Changing a nanobody against the Holliday junction resolvase RusA

The target is RusA, a prophage-encoded Holliday junction resolvase from Carboxydocella.

Target sequence: MSCGKEVFEFVVPGRPVPAVRMTQRGKFVKERAQQYLAYKEAVAWYAVRAGVRRINGPVAVEIIIHLADKKAGDWDNYGKAITDALNKVAYKDDRQIVDGRVIKRLCDKGEERAEVRIWKVEEVEQCG

Starting nanobody, numbered sequentially along the chain: EVQLVESGGGLVQAGGSLRLSCVASGITLKGRLLAWYRQPPGNERDWVATIPRDNTDEADSVKGRFTVSRDNAKNTLYLQMNSLEPEDTATYYCWDYKDDIWGQGTLVTVSS

Structure prediction before any mutation:
């Protein structure tokens, strides 16, 4: 029997942006780096407005990436962009994520988005 | 030293208005994702409003009554609170996403 499962859900509209490696302090050196930083802010914004609060302890996350074309990059880089963005929003550090799932799906043009679910991994014995 | 300092809280009667300020030092607020949160007595900290680069967004419970804004020249974030109700009683905090900086909070008490 679980005690009060806290589940946060939100959607980030628009084409998902995969994580890129930041080289030096050149935010304006590469256009892709700028897109990545802007996307992380968008993820944080939608999480905050959805009422996402910082979870203490182990976290599970499920991310569904909807893209309109087959040229999209690696599924794990899309997930990383979102989990990085949620540092300090859903959790202090993404090392708290003990159960992560990223699913990449094809969608219609104009329906690109990321769907995110986040919850605390529950310990039944703590309900007592 | 980097600081966010809230001010403008106080005691106000229901139906009244207050404007909260959050002045930043050591960082520039322009272009940052900023938010207001509030913590009612004995309760968790709840989101109130967010201002990304050039847009605003307010929680449903305060939409139409509260407005967040930013004055880049004064390096200040504002929260205009109208039609205040007793359930708005809380300590109000400003927050900077980029550096995870919180202010000390300013207490708002709404009496009936």
């Amino acid at each position: 029997m679980s005690c009060g499962k806290e589940v946060f859900e939100f959607v980030v509209p628009g084409r998902p942006v995969p994580a890129v490696r930041m080289t030096q302090r050149g935010k304006f050196v590469k256009e892709r780096a700028q897109q990545y930083l802007a996307y992380k802010e968008a993820v944080a914004w939608y999480a905050v407005r959805a009422g996402v609060r910082r979870i203490n302890g182990p976290v599970a996350v499920e991310i569904i990436i909807h893209l309109a074309d087959k040229k999209a990059g690696d599924w794990d880089n899309y997930g990383k962009a979102i989990t990085d963005a949620l540092n300090k929003v859903a959790y202090k550090d993404d090392r708290q994520i003990v159960d992560g799932r990223v699913i990449k799906r094809l969608c219609d043009k104009g329906e690109e988005r990321a769907e995110v679910r986040i919850w605390k991994v529950e310990e039944v014995e703590q309900c007592g | 030293e980097v600081q966010l300092v809230e001010s403008g809280g106080g005691l106000v009667q229901a139906g009244g208005s207050l404007r909260l300020s959050c002045v930043a030092s050591g960082i520039t607020l322009k272009g940052r994702l900023l938010a207001w949160y509030r913590q009612p007595p004995g309760n968790e900290r709840d989101w109130v409003a967010t201002i990304p680069r050039d847009n605003t967004d307010e929680a449903d419970s305060v939409k139409g009554r509260f407005t967040v804004s930013r004055d880049n020249a004064k390096n200040t974030l504002y929260l205009q609170m109208n039609s205040l109700e007793p359930e708005d009683t809380a300590t109000y905090y400003c927050w900077d996403y980029k550096d995870d900086i919180w202010g000390q909070g300013t207490l708002v008490t709404v009496s009936s």

Every structure and effect on binding described here comes from computation, not experiment.

Problem: What happens when the nanobody's Asp57 in CDR2 and Lys98 in CDR3 both change to Gln?

Solution: The mutant is a far poorer predicted binder than the parent sequence, here the starting design, and cannot be placed reliably on RusA. Asp57 lies against the target's Trp45 and forms a salt bridge with its Arg49, while Lys98 makes a backbone hydrogen bond to target Lys88. Neutral Gln cannot keep the salt bridge, a plausible cost, though either change could be responsible.

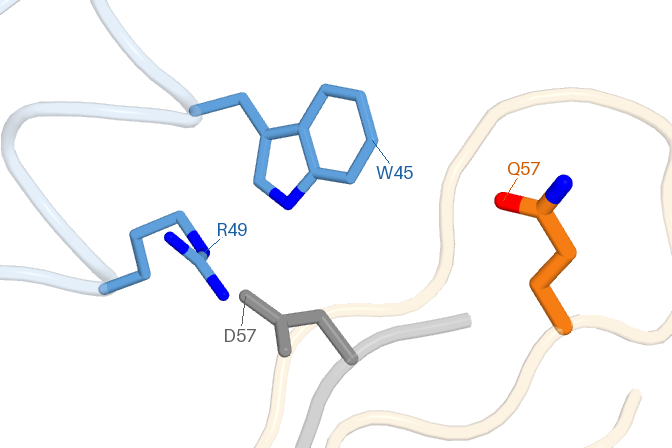
Asp57 to Gln, overlaid on the parent pose near Trp45 and Arg49, with the old side chain gray, the new one orange and target residues blue. These views use one predicted model apiece and draw its polar contacts as dashes; the text goes by what most predictions agree on, which may be fewer bonds.

Problem: How does the nanobody fare with Leu33 to Glu in CDR1 and Tyr97 to Asn in CDR3?

Solution: It is a much poorer predicted binder, with no dependable binding mode. Leu33 rests on the helical target residues Ala44 and Trp45. Tyr97 touches the target's Glu41, Ala44 and Val89 and hydrogen bonds to the backbone of its Ala85. Polar replacements probably cover this largely nonpolar patch badly.

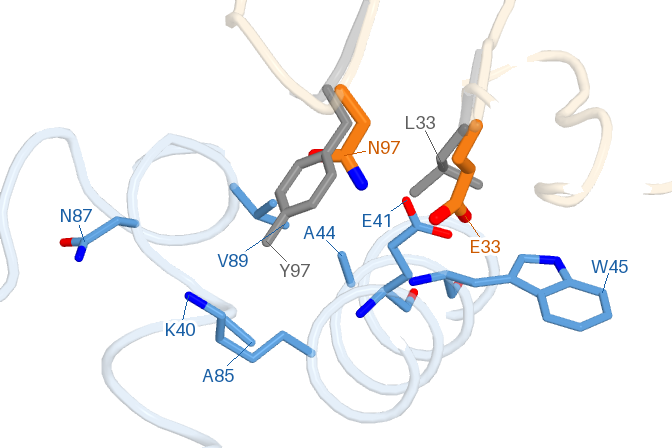
Leu33 to Glu and Tyr97 to Asn, overlaid on the parent pose near target Glu41, Ala44, Trp45, Ala85 and Val89.

Problem: What about Leu33 to Ile, together with Asn55 to Phe in CDR2?

Solution: This pair gives a far poorer predicted binder whose position is uncertain. Leu33 sits against the target's Trp45, which Asn55 only grazes. Both replacements are hydrophobic, so greasy side chains alone do not seem enough here.

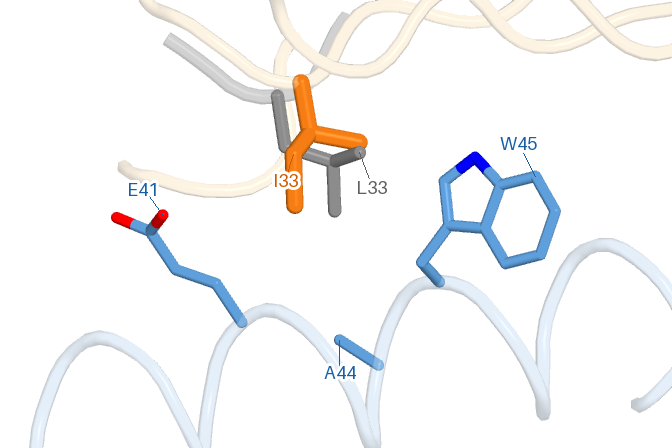
Leu33 to Ile beside target Glu41, Ala44 and Trp45.

Problem: What is the effect of Leu33 to Trp with Trp95 to Tyr in CDR3?

Solution: The result is a much poorer predicted binder, without a trustworthy pose. A bulky Trp33 may crowd the target's Ala44 and Trp45, while the smaller Tyr95 may cover target Val48 less well than Trp95 does. The effects cannot be separated.

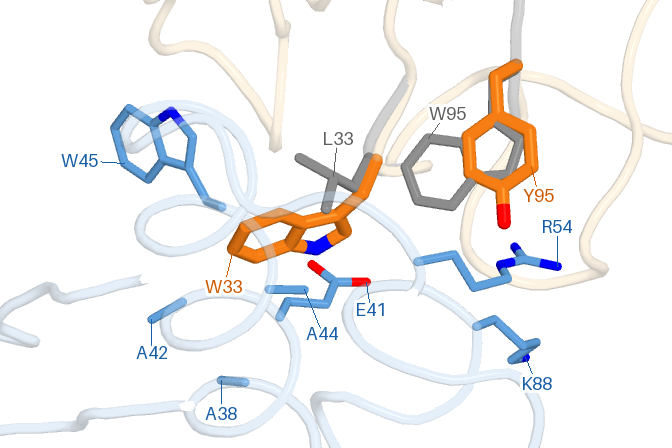
Leu33 to Trp and Trp95 to Tyr, overlaid on the parent pose near target Ala44, Trp45, Arg54 and Lys88.

Problem: What follows from Asp57 to Glu and, in CDR3, Asp100 to Glu?

Solution: The mutant is a far poorer predicted binder and finds no convincing place on RusA. In the parent sequence, Asp57 pairs with target Arg49, while Asp100 pairs with Arg54 and leans on Lys88, both in target loops. Glu keeps the charge but adds a methylene, so reach may matter at one or both positions.

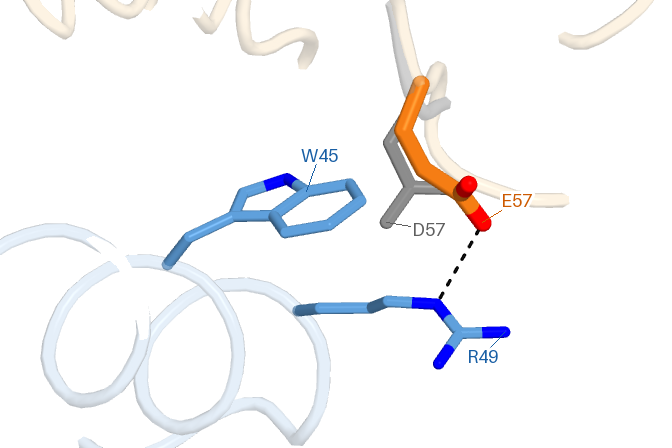
Asp57 to Glu beside target Trp45 and Arg49.

Problem: What does Tyr97 to Leu do on its own?

Solution: It makes a much poorer predicted binder that cannot be positioned with confidence. Leu is hydrophobic, but lacks both the broad ring that lies among target Glu41, Ala44 and Val89 and a hydroxyl to offer the backbone of target Ala85. Either loss could matter.

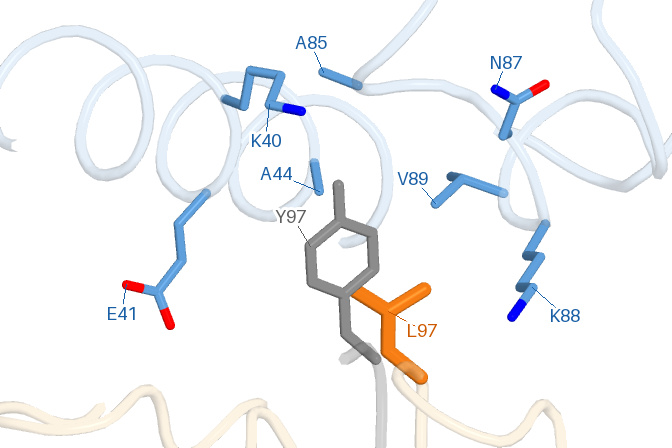
Tyr97 to Leu among target Glu41, Ala44, Ala85 and Val89.

Problem: How does Leu33 to Ile behave alongside Asn55 to Asp?

Solution: This mutant is a far poorer predicted binder, with an unresolved pose. Asp55 adds charge where Asn lightly brushed the target's Trp45. But chemically opposite residues at position 55 have now fared alike, which casts suspicion on the shared Ile33.

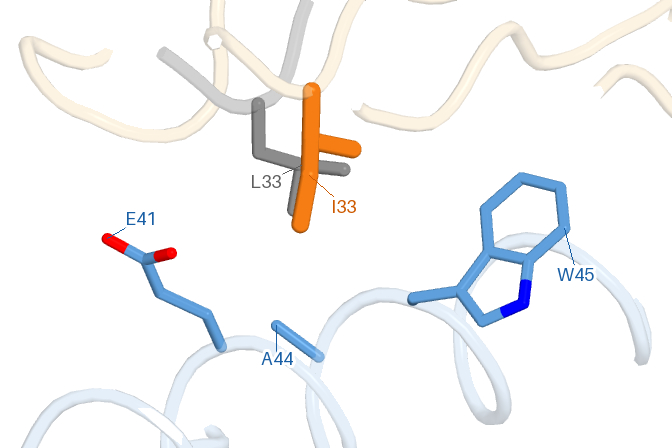
Leu33 to Ile near target Glu41, Ala44 and Trp45.

Problem: What comes of Lys98 to Arg?

Solution: The mutant is about as good a predicted binder as the parent sequence, which stays. Arg98 keeps the backbone hydrogen bond to target Lys88, as suits a bond that needs no particular side chain, and adds a salt bridge with target Glu41. The new pairing brings no clear gain, perhaps because exposed charges are already well served by water.

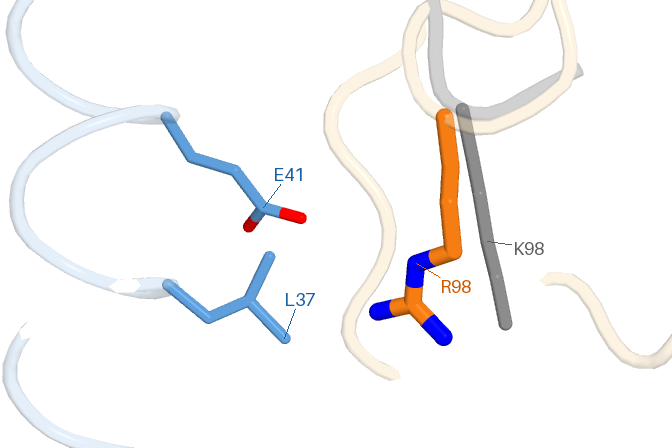
Lys98 to Arg with target Leu37 and Glu41.

Problem: How does the nanobody respond to Tyr97 to Phe and Asp100 to Tyr?

Solution: It becomes a much poorer predicted binder with no reliable placement. Phe97 keeps the ring but lacks the hydroxyl that presumably bonds to the backbone of target Ala85, and Tyr100 has no charge to pair with target Arg54. This mutant cannot tell us which loss costs more.

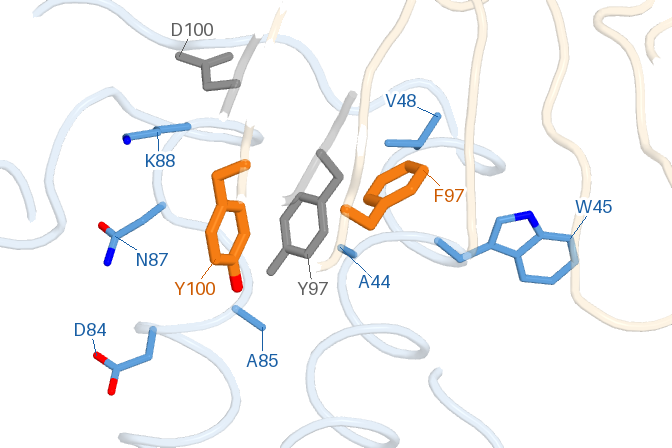
Tyr97 to Phe and Asp100 to Tyr near target Ala44, Ala85 and Lys88.

Problem: What if Trp95 to Ile is combined with Asp100 to Glu?

Solution: Together they yield a far poorer predicted binder, and its pose is doubtful. Ile offers target Val48 much less surface than the Trp ring, and the longer Glu may alter the salt bridge with target Arg54.

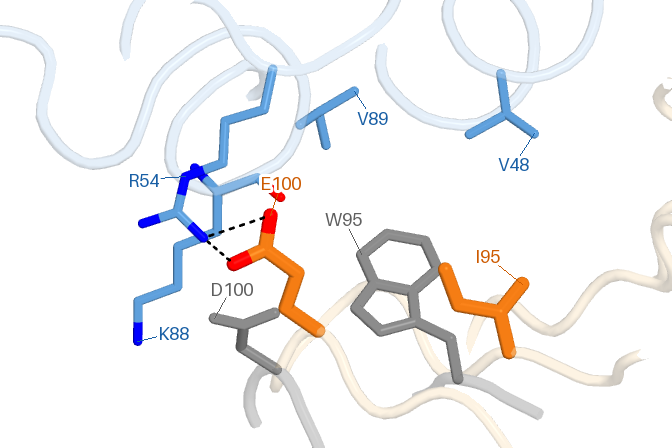
Trp95 to Ile and Asp100 to Glu near target Val48, Arg54, Lys88 and Val89.

Problem: And Trp95 to Ile alone?

Solution: This is also a far poorer predicted binder, lacking a credible pose. The change at position 95 is therefore enough to account for the previous result, which says little about Glu100. The surface around target Val48 seems to need the large, flat indole of Trp.

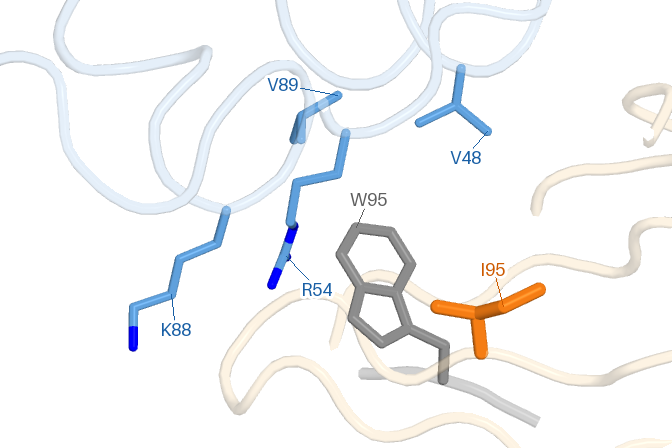
Trp95 to Ile near target Val48, Arg54, Lys88 and Val89.

Problem: What does Leu33 to Ile do by itself?

Solution: Alone, it produces a much poorer predicted binder that does not settle on RusA. Ile is the same size as Leu but branches closer to the backbone, which may spoil the fit against target Ala44 and Trp45. The earlier Ile33 mutants thus reveal little about position 55.

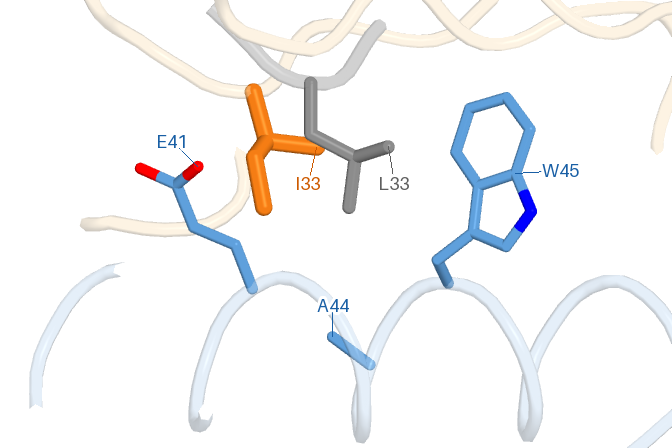
Leu33 to Ile next to target Glu41, Ala44 and Trp45.

Problem: What happens with Thr50 to Val and Asn55 to Ala, both in CDR2?

Solution: The mutant is a better predicted binder and becomes the parent sequence. Thr50 touched only Trp45 on the target, whereas Val50, with a methyl in place of the hydroxyl, also reaches Val48 and Arg49. Ala55 rests against target Trp45, which Asn merely skimmed. Nonpolar side chains plausibly suit this face of the helix, though the credit cannot be divided.

Other contacts shift too. The nanobody's Trp47 gains a hydrogen bond to the backbone of target Val48, and its Trp95 trades that residue for target Lys88. Asp57 loses touch with target Trp45, and Lys98 drops its bond to target Lys88.

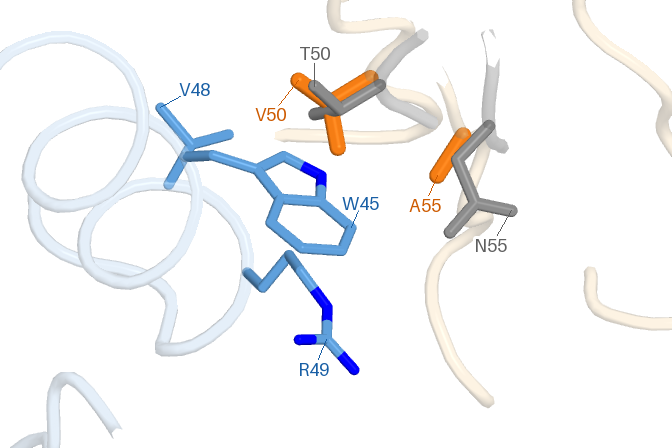
Thr50 to Val and Asn55 to Ala against target Trp45, Val48 and Arg49.

Problem: What is the effect of Val50 to Ile together with the nanobody's Arg53 to Lys in CDR2?

Solution: The pair makes a better predicted binder, and both changes are carried forward. Ile50 meets the same target residues as Val, namely Trp45, Val48 and Arg49, and its extra carbon may fill the space more fully. Lys53 has no lasting target contact, where Arg had a salt bridge with target Glu41, and Trp95 lets go of target Lys88. That salt bridge appears dispensable, but the contacts do not show which change brings the gain.

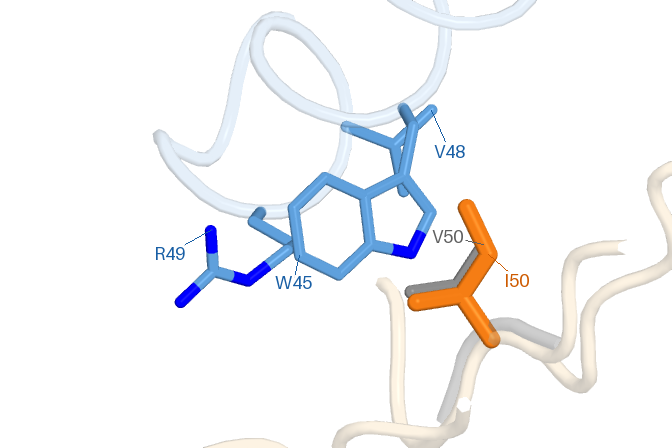
Val50 to Ile against target Trp45, Val48 and Arg49.

Problem: How do Leu33 to Tyr and Tyr97 to Glu work out?

Solution: They give a far poorer predicted binder with no dependable pose. Tyr33 may be too large for Leu's place against target Ala44 and Trp45. Glu97 removes the aromatic ring and would put a negative charge near target Glu41. Either could be enough.

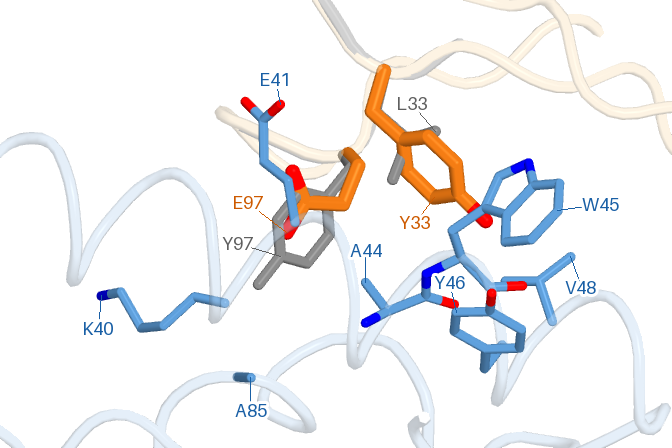
Leu33 to Tyr and Tyr97 to Glu, overlaid on the parent pose near target Glu41, Ala44, Trp45 and Ala85.

Problem: What about Leu33 to Lys?

Solution: The mutant is a much poorer predicted binder, and its placement is unclear. Although target Glu41 is nearby, Lys brings a flexible, charged chain to the nonpolar surface of target Ala44 and Trp45. Taken with the Ile result, this suggests that the site needs Leu's shape as well as its hydrophobicity.

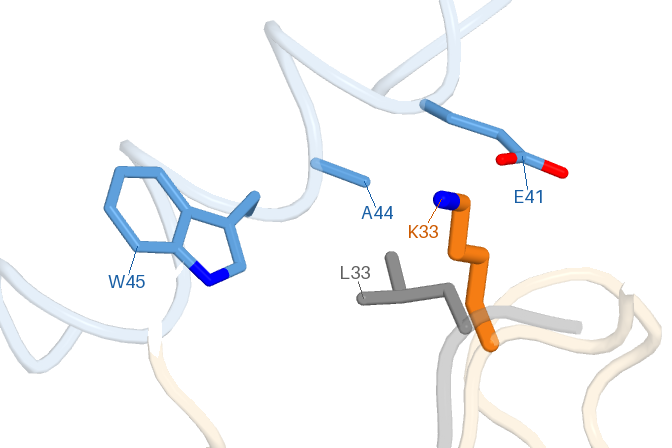
Leu33 to Lys, overlaid on the parent pose near target Glu41, Ala44 and Trp45.

Problem: What happens when Ile50 changes back to Thr?

Solution: Restoring Thr makes a far poorer predicted binder. Thr50 still touches target Trp45 but no longer reaches Val48 or Arg49. In the nanobody's framework, Trp47 loses its hydrogen bond to the backbone of target Val48, and Glu44 loses contact with target Arg53. This single change shows that position 50 matters, probably because a larger nonpolar side chain seats the nanobody against the helix.

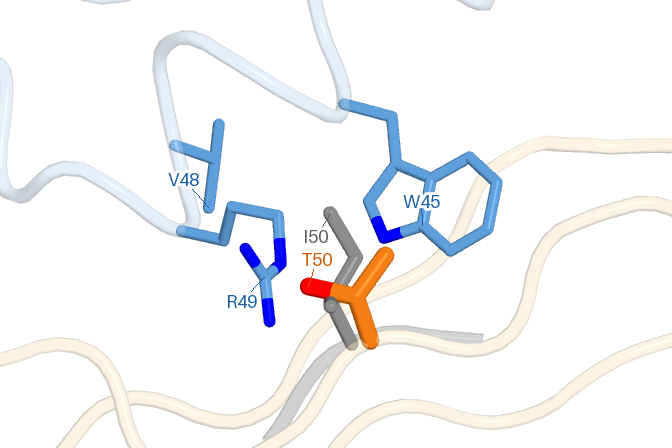
Ile50 to Thr beside target Trp45, Val48 and Arg49.

Problem: What does Pro52 to Asn do in CDR2?

Solution: It gives a better predicted binder, which takes over as the parent sequence. Asn52 lies against target Trp45 just as Pro did, and Ala55, whose contact with that ring had lapsed, regains it. Removing proline's backbone constraint may let the loop settle more closely around Trp45.

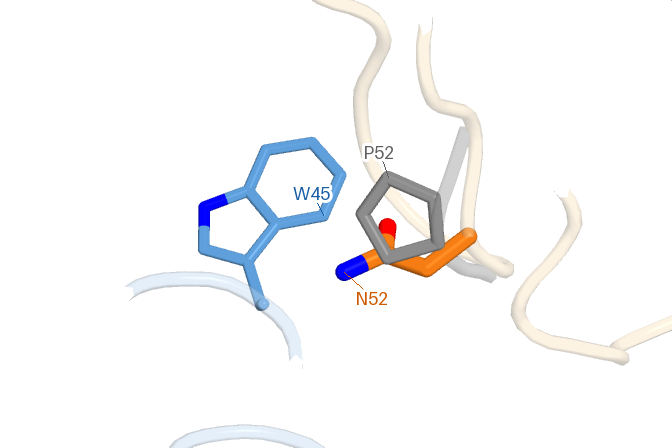
Pro52 to Asn against target Trp45.

Problem: How does the nanobody fare with Ala55 to Gln and Asp57 to Glu?

Solution: It is neither a clearly better nor a clearly poorer predicted binder, so the parent sequence stays. Gln55 keeps the contact with target Trp45. Like Asp57 in the parent sequence, Glu57 touches target Trp45 and Arg49 and forms a salt bridge with the latter, although Ile50 loses touch with Arg49. Tolerance of Glu57 hints that Glu100 hurt the earlier mutant carrying both, but CDR2 has changed since then.

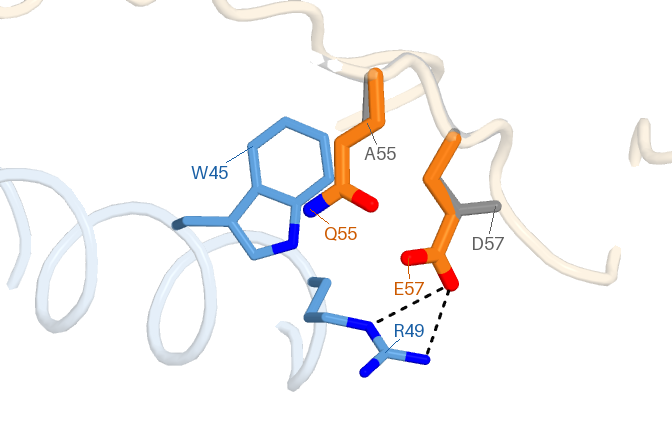
Ala55 to Gln and Asp57 to Glu beside target Trp45 and Arg49.

The best design overall carries Thr50 to Ile, Pro52 to Asn, Arg53 to Lys and Asn55 to Ala, all in the nanobody's CDR2. It is a far better predicted binder than the starting design, with a confidently modelled interface.

Final sequence: EVQLVESGGGLVQAGGSLRLSCVASGITLKGRLLAWYRQPPGNERDWVAIINKDATDEADSVKGRFTVSRDNAKNTLYLQMNSLEPEDTATYYCWDYKDDIWGQGTLVTVSS

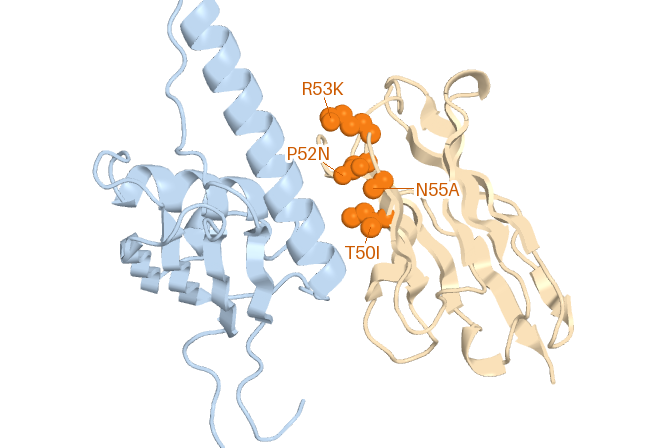
The final complex, with RusA pale blue, the nanobody pale orange and the side chains that differ from the start as orange spheres.

The predictions favor a binder that closely covers the RusA helix bearing Ala44, Trp45, Val48 and Arg49. On the nanobody, that means Leu at position 33, a branched nonpolar residue such as Ile at 50, Trp at 95 against target Val48 and Val89, and Tyr at 97, which also bonds to the target backbone. Framework Trp47 adds contact with target Val48 and Arg49, although it was never varied. Around target Trp45, Asn is favored over Pro at position 52, while 55 accepts Ala or Gln.

Acidic nanobody residues meet the target's arginines in the final model: Asp57 pairs with Arg49, Asp100 with Arg54, and framework Asp46 with Arg53. None was changed alone, so keeping them is the cautious choice, with Glu apparently acceptable at 57. Salt bridges to target Glu41 show no clear predicted benefit. The predictions disfavor charge or altered branching at position 33, smaller side chains at 95 and 97, and the small, polar Thr at 50.